Student: The target is the cyanophage baseplate Pam3 plug gp18 domain-containing protein from Acetobacteraceae.

Target sequence: MIYSIPLDALPSQETSCTLSGQACRFWVRQLATGLYIDVWVNQNAIVSGCLCRNNVDILQNPASPLPGTLMVVDQQGAQDPDYTGLGDRYLLIYTERSS

Starting antibody Fv: VH: EVQLVESGGGLVQPGGSLRLSCAASGFTFSNSTMNWVRQAPGKGLEWVGEIKSKANGGTTHYAESVKGRFTISRDDSKNSLYLQMNSLKTEDTAVYYCARNTGLIRFDGGSKATFDPWGQGTTVTVSS VL: DIVMTQTPLSLSVTPGQPASISCKSSQSLLDDDGHTNLNWVLQKPGQSPQRLIYEVSNRYSGVPDRFSGSGSGTDFTLKISRVEAEDVGVYYCMQMRSPPTFGQGTKLEIK

The two are predicted to dock like this:
């Protein structure tokens, strides 16, 4: 299953949702060097300060409690994301692996 | 800081029309799926319909009780959500809330709605 | 449409005592993706509805841990371990399989 996690076009934001039955929290923020994300699953920090690159899995740890991939994907090309395009050009996408 | 403010409610006769507005602030309105929910006097909540963001197809969906009579629209340049209500019935008497959907969006068209925030509501009374 | 049935419709509780609200759906709320989008919403007297629980058991930020949700399939429960005066209002369960529907509401009062 493929999901879009809604984001605002803001330089800093937090949002929460359930992914694969687990409570998740995200902090997405723009720095001079790019867009960064932190991910918590069941209140445990899983990812801290990850640079969001186009179509690159943020959940790179095989011990991740989420059975899927999490990526920011450019809908109009192959550029790395910035905050001005969040929720429209740049979508935060979770792809669940369960078969 | 996130706010939704409804307006345009009032008294109208059966068969009449009314247009409700919802002004949004404190978030990127154009990225959000928006909803209308109503509550008849002394009754529970009833979902009226939704309009998806442009990125998620921009489509509308309605409760069967209002389909063909109500039309949801949005103006992203004005951060505004609208509900056009035609052929009003006494059963449409309610407080009308707008609500932002903060849930996941499936690419196959489904939505996992969680409503936050809700507006304060605007009252529509349909009576002779 | 999926009918959501709440019991009881009214509940009067002594402060400090537990409360339990049942919500039953006419169809399974288990989606084809394995998720169960069953939410709980509170409407305090004179206020707009506000969020409590998403996806059966997950509390929103700022919701006290005395609130807990459980259930699966067609049977769901909201529990308040120790009722406080601020908990008065009408509690609704809500499903979002298609189209969204709410339970009738359960009015919680302090005895």
């Amino acid at each position: 299953m493929i999901y879009s996690i809604p984001l605002d076009a803001l330089p800093s934001q937090e949002t929460s949702c359930t992914l694969s039955g687990q409570a998740c929290r995200f902090w997405v923020r723009q720095l001079a060097t790019g867009l960064y994300i932190d991910v918590w699953v069941n209140q445990n920090a899983i990812v801290s300060g990850c640079l969001c690159r186009n179509n690159v899995d943020i959940l790179q740890n095989p011990a991740s409690p989420l059975p899927g991939t999490l990526m920011v994907v450019d809908q109009q090309g192959a550029q790395d994301p910035d905050y001005t395009g969040l929720g429209d050009r740049y979508l935060l996408i979770y792809t669940e692996r369960s078969s | 800081e996130v706010q939704l403010v409804e307006s345009g409610g009032g008294l109208v006769q059966p068969g009449g029309s009314l247009r409700l507005s919802c002004a949004a602030s404190g978030f990127t309105f154009s990225n959000s799926t928006m909803n209308w929910v109503r509550q008849a006097p002394g009754k529970g909540l009833e979902w009226v319909g939704e309009i998806k963001s442009k990125a998620n197809g921009g489509t509308t969906h309605y409760a069967e009780s209002v389909k063909g009579r109500f039309t949801i629209s949005r103006d992203d340049s004005k951060n505004s959500l609208y509900l056009q209500m035609n052929s009003l019935k006494t059963e449409d008497t309610a407080v009308y809330y707008c609500a932002r959907n903060t849930g996941l969006i499936r690419f196959d068209g489904g939505s996992k709605a969680t409503f936050d925030p809700w507006g304060q509501g605007t009252t529509v009374t349909v009576s002779s | 449409d999926i009918v959501m049935t709440q019991t009881p419709l009214s509940l009067s509780v002594t402060p400090g005592q537990p409360a339990s609200i049942s919500c039953k759906s006419s169809q399974s709320l288990l989606d084809d993706d394995g998720h169960t989008n069953l939410n709980w919403v509170l409407q305090k007297p004179g206020q707009s509805p506000q969020r409590l629980i998403y996806e059966v058991s997950n509390r929103y930020s700022g919701v006290p841990d005395r609130f807990s949700g459980s259930g699966s399939g067609t049977d769901f429960t909201l529990k308040i371990s120790r009722v406080e005066a601020e908990d008065v209002g009408v509690y609704y369960c809500m499903q979002m399989r298609s189209p969204p529907t709410f339970g009738q509401g359960t009015k919680l009062e302090i005895k």

Tutor: All the structures and binding effects discussed here are computed predictions, not measurements.

Student: The first round is heavy K112I, in CDR-H3, numbering sequentially along each chain. What happens to binding?

Tutor: The starting design has no reliable pose, so Lys112 has no contacts to describe. Predicted binding decreases. The variant cannot be placed either, which leaves the cause open, and the start remains the incumbent.

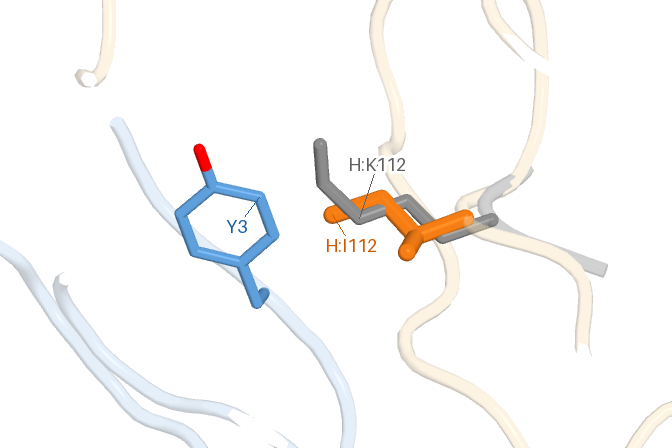
Heavy K112I near target Tyr3, with the old side chain gray, the new one orange and the target blue. Each close-up shows one of several predicted models, with close polar atoms joined by dashes; the text counts only contacts that most of the models share.

Student: Does heavy R106I, in the same loop, bind better or worse than the incumbent?

Tutor: Worse; predicted binding drops. A branched hydrocarbon replaces a long, charged side chain, and the pose stays uncertain.

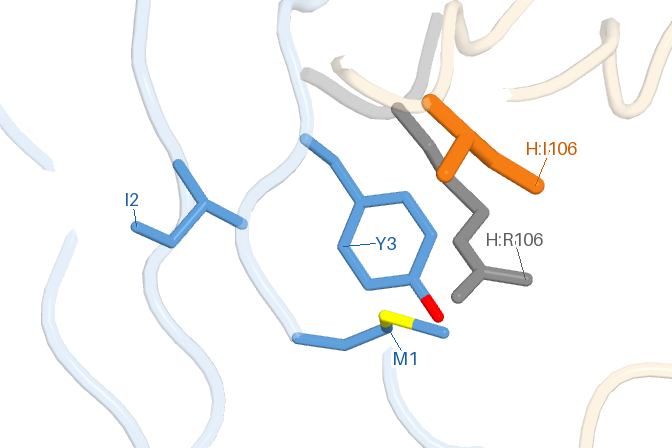
Heavy R106I with target Met1, Ile2 and Tyr3.

Student: After heavy R106G, does binding go down?

Tutor: Yes, it is predicted to. Glycine removes the side chain and may loosen the loop, but there is no dependable pose to check that against.

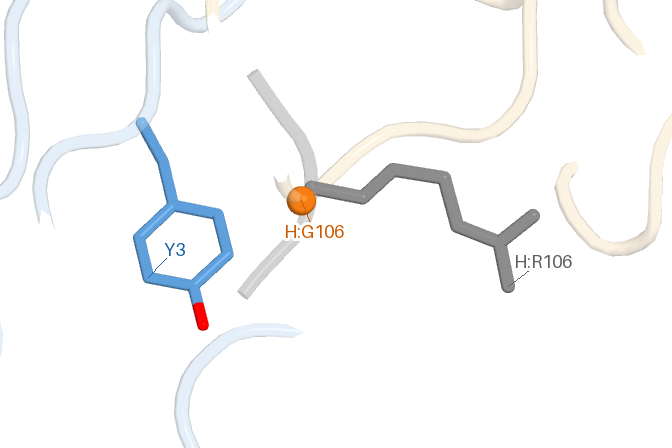
Heavy R106G near target Tyr3, with the old binder laid onto the new pose.

Student: Suppose I introduce heavy G103Q, also in CDR-H3. What happens?

Tutor: Modelled binding decreases. The loop may need glycine's small size or flexibility, though neither version settles on the target.

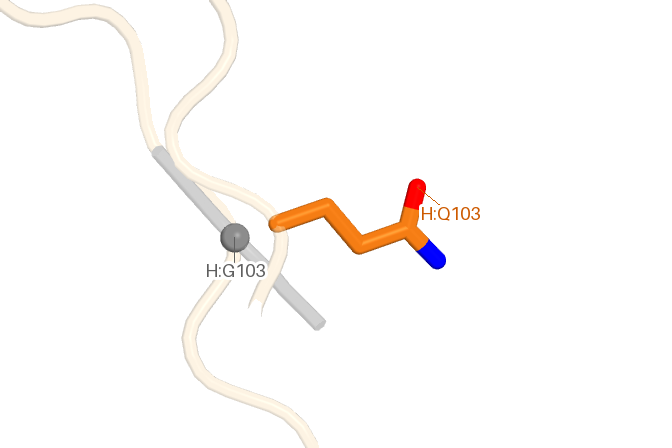
Heavy G103Q, with the old binder laid onto the new pose.

Student: Is light D32F, in CDR-L1, better or worse?

Tutor: Worse, by prediction. An aromatic ring replaces an acid, but the pose is still unresolved and offers no explanation.

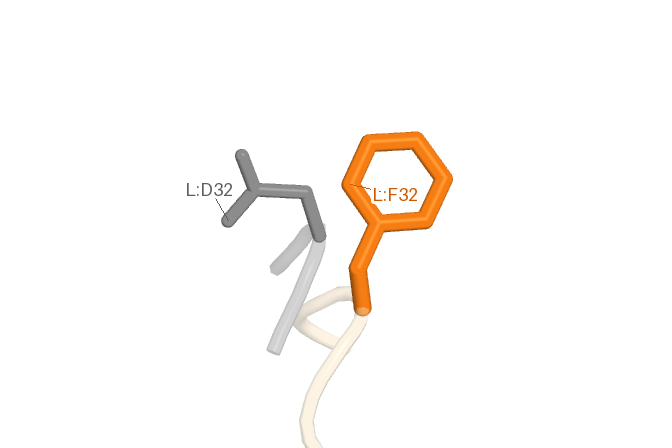
Light D32F, with the old binder overlaid on the new pose.

Student: Does binding fall after light Y60D, in CDR-L2?

Tutor: No, predicted binding rises sharply, and this becomes the incumbent. The antibody now has a well-defined pose. Asp60 makes no lasting contact with the target, so its own contacts do not explain the gain.

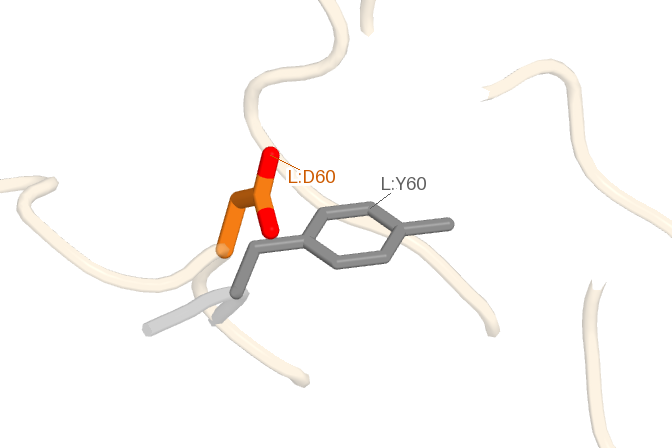
Light Y60D, with the old binder overlaid on the new pose.

Student: In that pose, heavy Thr33 in CDR-H1 has no stable target contact. What does T33W do?

Tutor: Predicted binding decreases greatly. Trp33 makes no stable contact either, but others shift. Heavy Thr28 leaves target Asp88, lies against target Asp8, and hydrogen-bonds to Asp8 and the backbone of Ala9. Heavy Val2 loses target Asp8, and heavy Asn31 loses its bond to target Asp88. The bulky ring may be repositioning the loop.

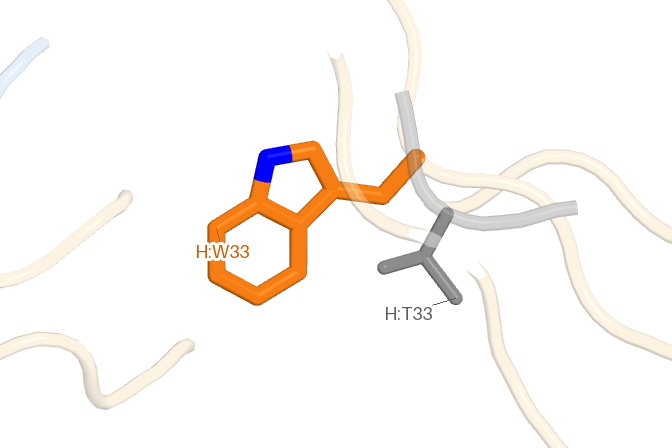
Heavy T33W, with no target residue close enough to draw.

Student: Light Asn58, in CDR-L2, rests against target Ser16 and Cys17, and hydrogen-bonds to Thr18 and the Cys17 backbone. Is N58D better or worse?

Tutor: Far worse in the prediction, and the pose becomes uncertain. Aspartate has nearly the same shape, but it adds a charge and lacks the amide's hydrogen-bond donor, which this target strand probably needs.

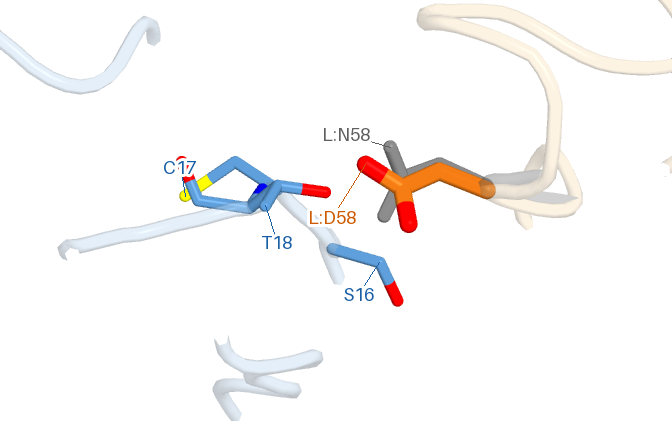
Light N58D laid onto the earlier pose, beside target Ser16, Cys17 and Thr18.

Student: Heavy Arg106 lies against target Met1 and Tyr3 in the incumbent. Does R106M lower binding?

Tutor: Yes, computed binding falls steeply, and no reliable pose remains. Isoleucine, glycine and now the long, flexible methionine all lose, suggesting that arginine's charged end matters, perhaps through attraction to the tyrosine ring.

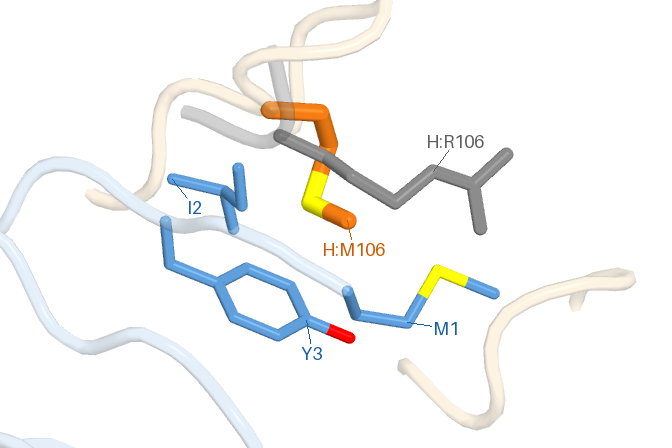
Heavy R106M laid onto the earlier pose, beside target Met1, Ile2 and Tyr3.

Student: Light Met96, in CDR-L3, has no consistent target contact. What happens with M96L?

Tutor: Predicted binding decreases greatly. Leu96 also stays off the target, yet heavy Val2, Thr28 and Asn31 change contacts just as they do with T33W. Branching here might disturb the packing between the antibody's loops.

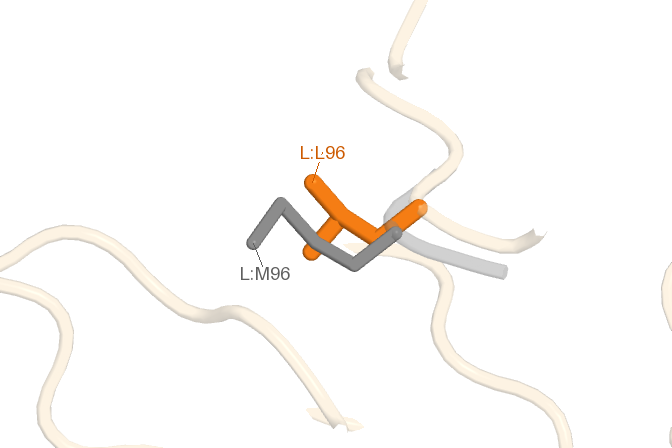
Light M96L, with the old binder laid onto the new pose.

Student: Back to light Asn58 and its contacts along target Ser16 to Thr18. Is N58G better or worse than the incumbent?

Tutor: Worse; expected binding drops. Gly58 loses those contacts, although light Tyr54 now touches target Cys17 and bonds to its backbone. That partial replacement, with no added charge, may be why glycine costs less than aspartate.

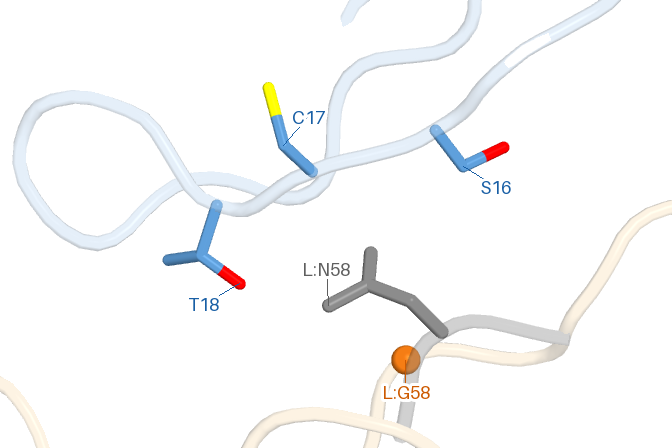
Light N58G with target Ser16, Cys17 and Thr18.

Student: This round combines heavy T33W, heavy F107Y and light Y54Q. Thr33 has no stable contact. Phe107, in CDR-H3, pairs backbones with target Ile2 and touches Ile2, Tyr3, Ser4 and Ile93. Framework Tyr54 touches target Ser16 and bonds to its backbone. Does binding go down?

Tutor: No, predicted binding goes up, and all three mutations join the incumbent. Tyr107 keeps only the backbone bond and packing with target Ile2, while Trp33 and Gln54 have no lasting contacts. The shift around heavy Thr28 reappears, but it also accompanies two large losses, so it cannot explain the gain by itself. No single mutation earns the credit, and since T33W alone loses badly, context appears to matter.

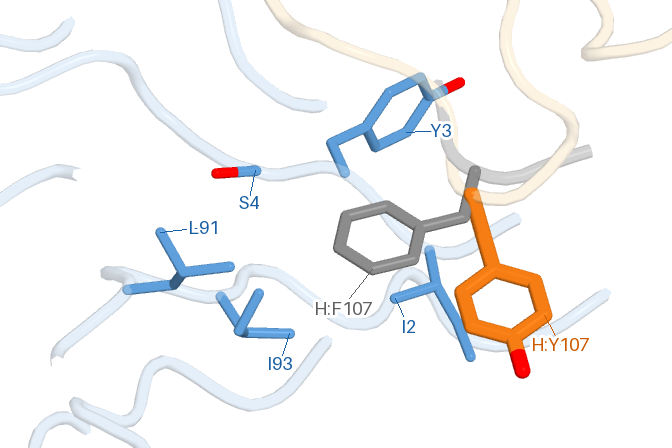
Heavy F107Y with target Ile2, Tyr3, Ser4, Leu91 and Ile93.

Student: Heavy Asn31, in CDR-H1, hydrogen-bonds to the backbones of target Leu7 and Leu86 and touches Gly87. What happens if I introduce N31S?

Tutor: Modelled binding decreases. Ser31 bonds only to the backbone of target Gly87. Serine is probably too short to bridge the two target loops as the amide does.

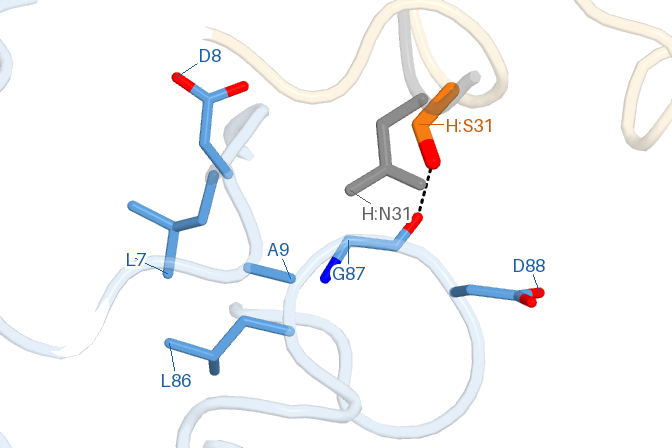
Heavy N31S with target Leu7 to Ala9 and Leu86 to Asp88.

Student: Now take heavy N31S, L104I and R106D together. Asn31 makes that bridge, Leu104 in CDR-H3 nestles among target Tyr3, Ile5, Cys17 and Leu19, and Arg106 meets target Met1 and Tyr3. Better or worse?

Tutor: Far worse by prediction, with no trustworthy pose. N31S alone costs less, so the altered branching at 104, the charge reversal at 106, or both probably add to the loss.

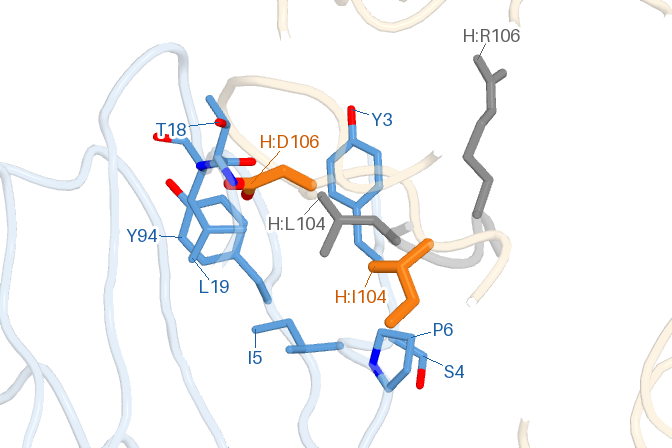
Heavy L104I and R106D laid onto the earlier pose, with target Tyr3 to Pro6, Thr18, Leu19 and Tyr94.

Student: Heavy Lys112 sits against target Tyr3. Does binding fall after K112R?

Tutor: No, it is predicted to rise, and the mutation is carried forward. Arg112 touches the same tyrosine. Its flat guanidinium group may suit the ring better while keeping the positive charge, which the earlier, losing isoleucine lacks.

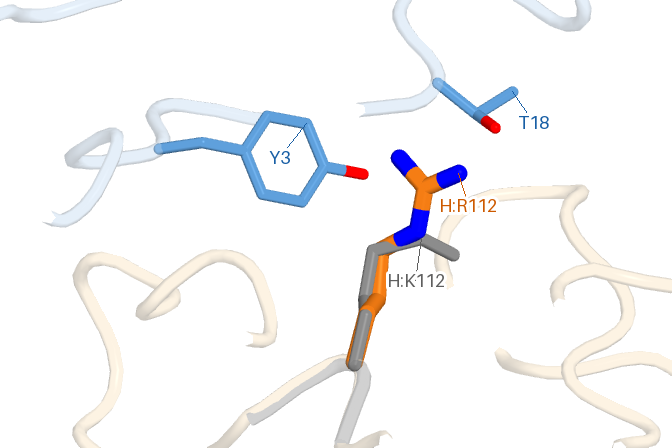
Heavy K112R with target Tyr3 and Thr18.

Student: Heavy Phe27, in CDR-H1, only grazes target Asp8. Heavy Arg106 touches target Met1 and shares Tyr3 with heavy Arg112. What happens with heavy F27Y, R106Y and R112F together?

Tutor: Computed binding decreases greatly, and the pose is no longer dependable. Losing both arginines beside target Tyr3 is a plausible cause, but the three mutations cannot be separated.

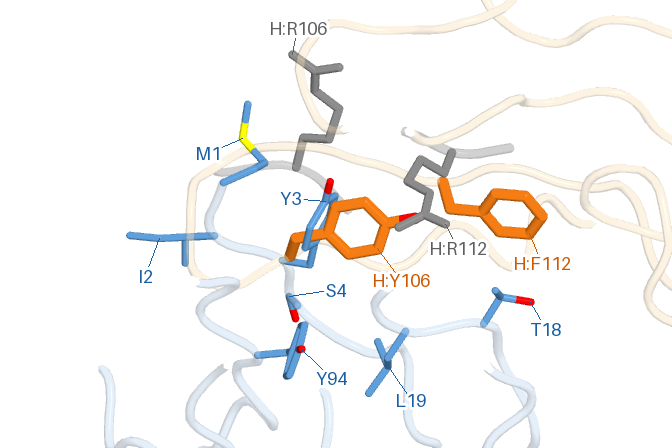
Heavy R106Y and R112F laid onto the earlier pose, with target Met1 to Ser4, Thr18, Leu19 and Tyr94.

Student: Is heavy L104I alone better or worse, given that leucine's contacts with target Tyr3, Ile5, Cys17 and Leu19?

Tutor: Far worse; predicted binding drops sharply. Ile104 loses target Ile5 and keeps the others. Isoleucine branches closer to the backbone and probably fills this hydrophobic patch less well, despite being the same size.

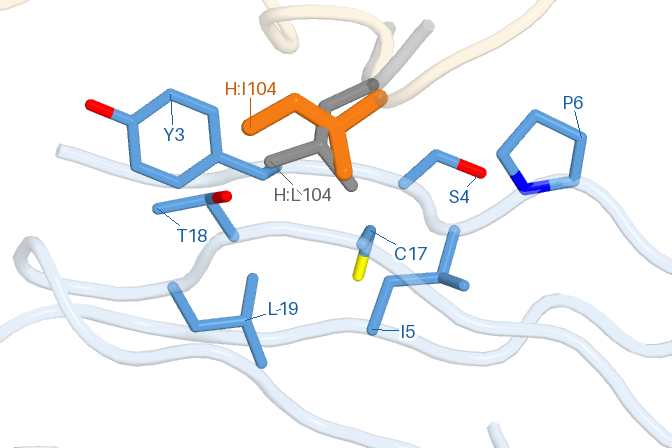
Heavy L104I with target Tyr3 to Pro6 and Cys17 to Leu19.

Student: Consider heavy F27W, heavy Y107W and light E55T. Phe27 brushes target Asp8, Tyr107 holds target Ile2, and Glu55 in CDR-L2 rests on target Thr18. Does binding go down?

Tutor: Yes, a long way in the prediction. Trp27 now presses on target Asp8, and Trp107 keeps the Ile2 contacts while adding target Ile93. But Thr55 loses target Thr18, and light His35 loses its packing with target Ser20 and its bond to Glu96. The light-chain losses may outweigh the added packing, though no one mutation can be blamed.

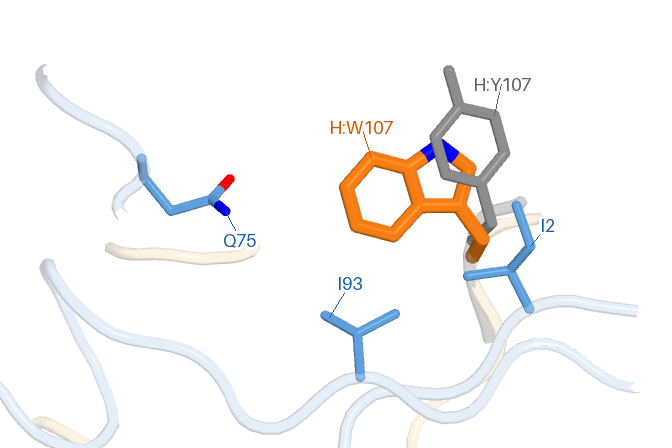
Heavy Y107W with target Ile2, Gln75 and Ile93.

Student: Which design ranks best overall?

Tutor: The one carrying heavy T33W, F107Y and K112R with light Y54Q and Y60D. It is predicted to bind far better than the start, with a confidently modelled interface.

Its sequence: VH: EVQLVESGGGLVQPGGSLRLSCAASGFTFSNSWMNWVRQAPGKGLEWVGEIKSKANGGTTHYAESVKGRFTISRDDSKNSLYLQMNSLKTEDTAVYYCARNTGLIRYDGGSRATFDPWGQGTTVTVSS VL: DIVMTQTPLSLSVTPGQPASISCKSSQSLLDDDGHTNLNWVLQKPGQSPQRLIQEVSNRDSGVPDRFSGSGSGTDFTLKISRVEAEDVGVYYCMQMRSPPTFGQGTKLEIK

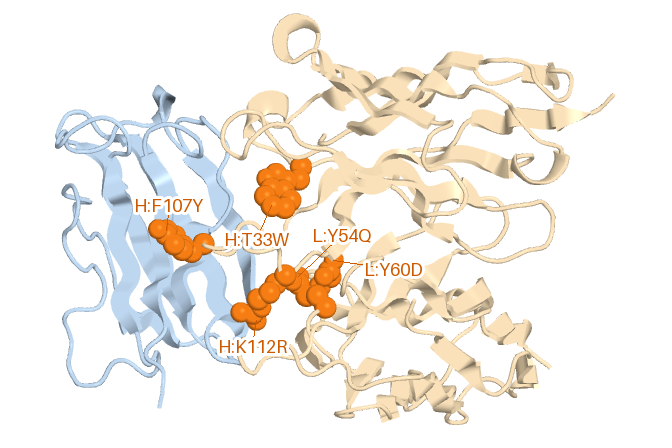
The whole final complex, with the target pale blue, the binder pale orange and the side chains that differ from the start as orange spheres.

Student: What does this target want from a binder?

Tutor: The predictions favor a CDR-H3 that runs along the target's first strand, with heavy Ile105 and Tyr107 making backbone bonds to target Ser4 and Ile2. They favor leucine at heavy 104, fitted among target Tyr3, Ile5, Cys17 and Leu19, and arginines at heavy 106 and 112 against Tyr3.

Polar side chains surround that core. Heavy Asn31 bridges the target backbone at Leu7 and Leu86, and heavy Thr28 holds target Asp8 and Ala9. Light Asn58 and Glu55 meet target Thr18, light Asp33 bonds to target Tyr3, and light His35 bonds to target Glu96. Residues without direct contacts matter too: aspartate is favored over tyrosine at light 60, and methionine over leucine at light 96.

The predictions argue against shortening either asparagine, making light 58 acidic, removing the positive charge at heavy 106 or 112, or treating isoleucine as a substitute for heavy Leu104. They also caution against adding aromatic bulk at the expense of the light chain's contacts.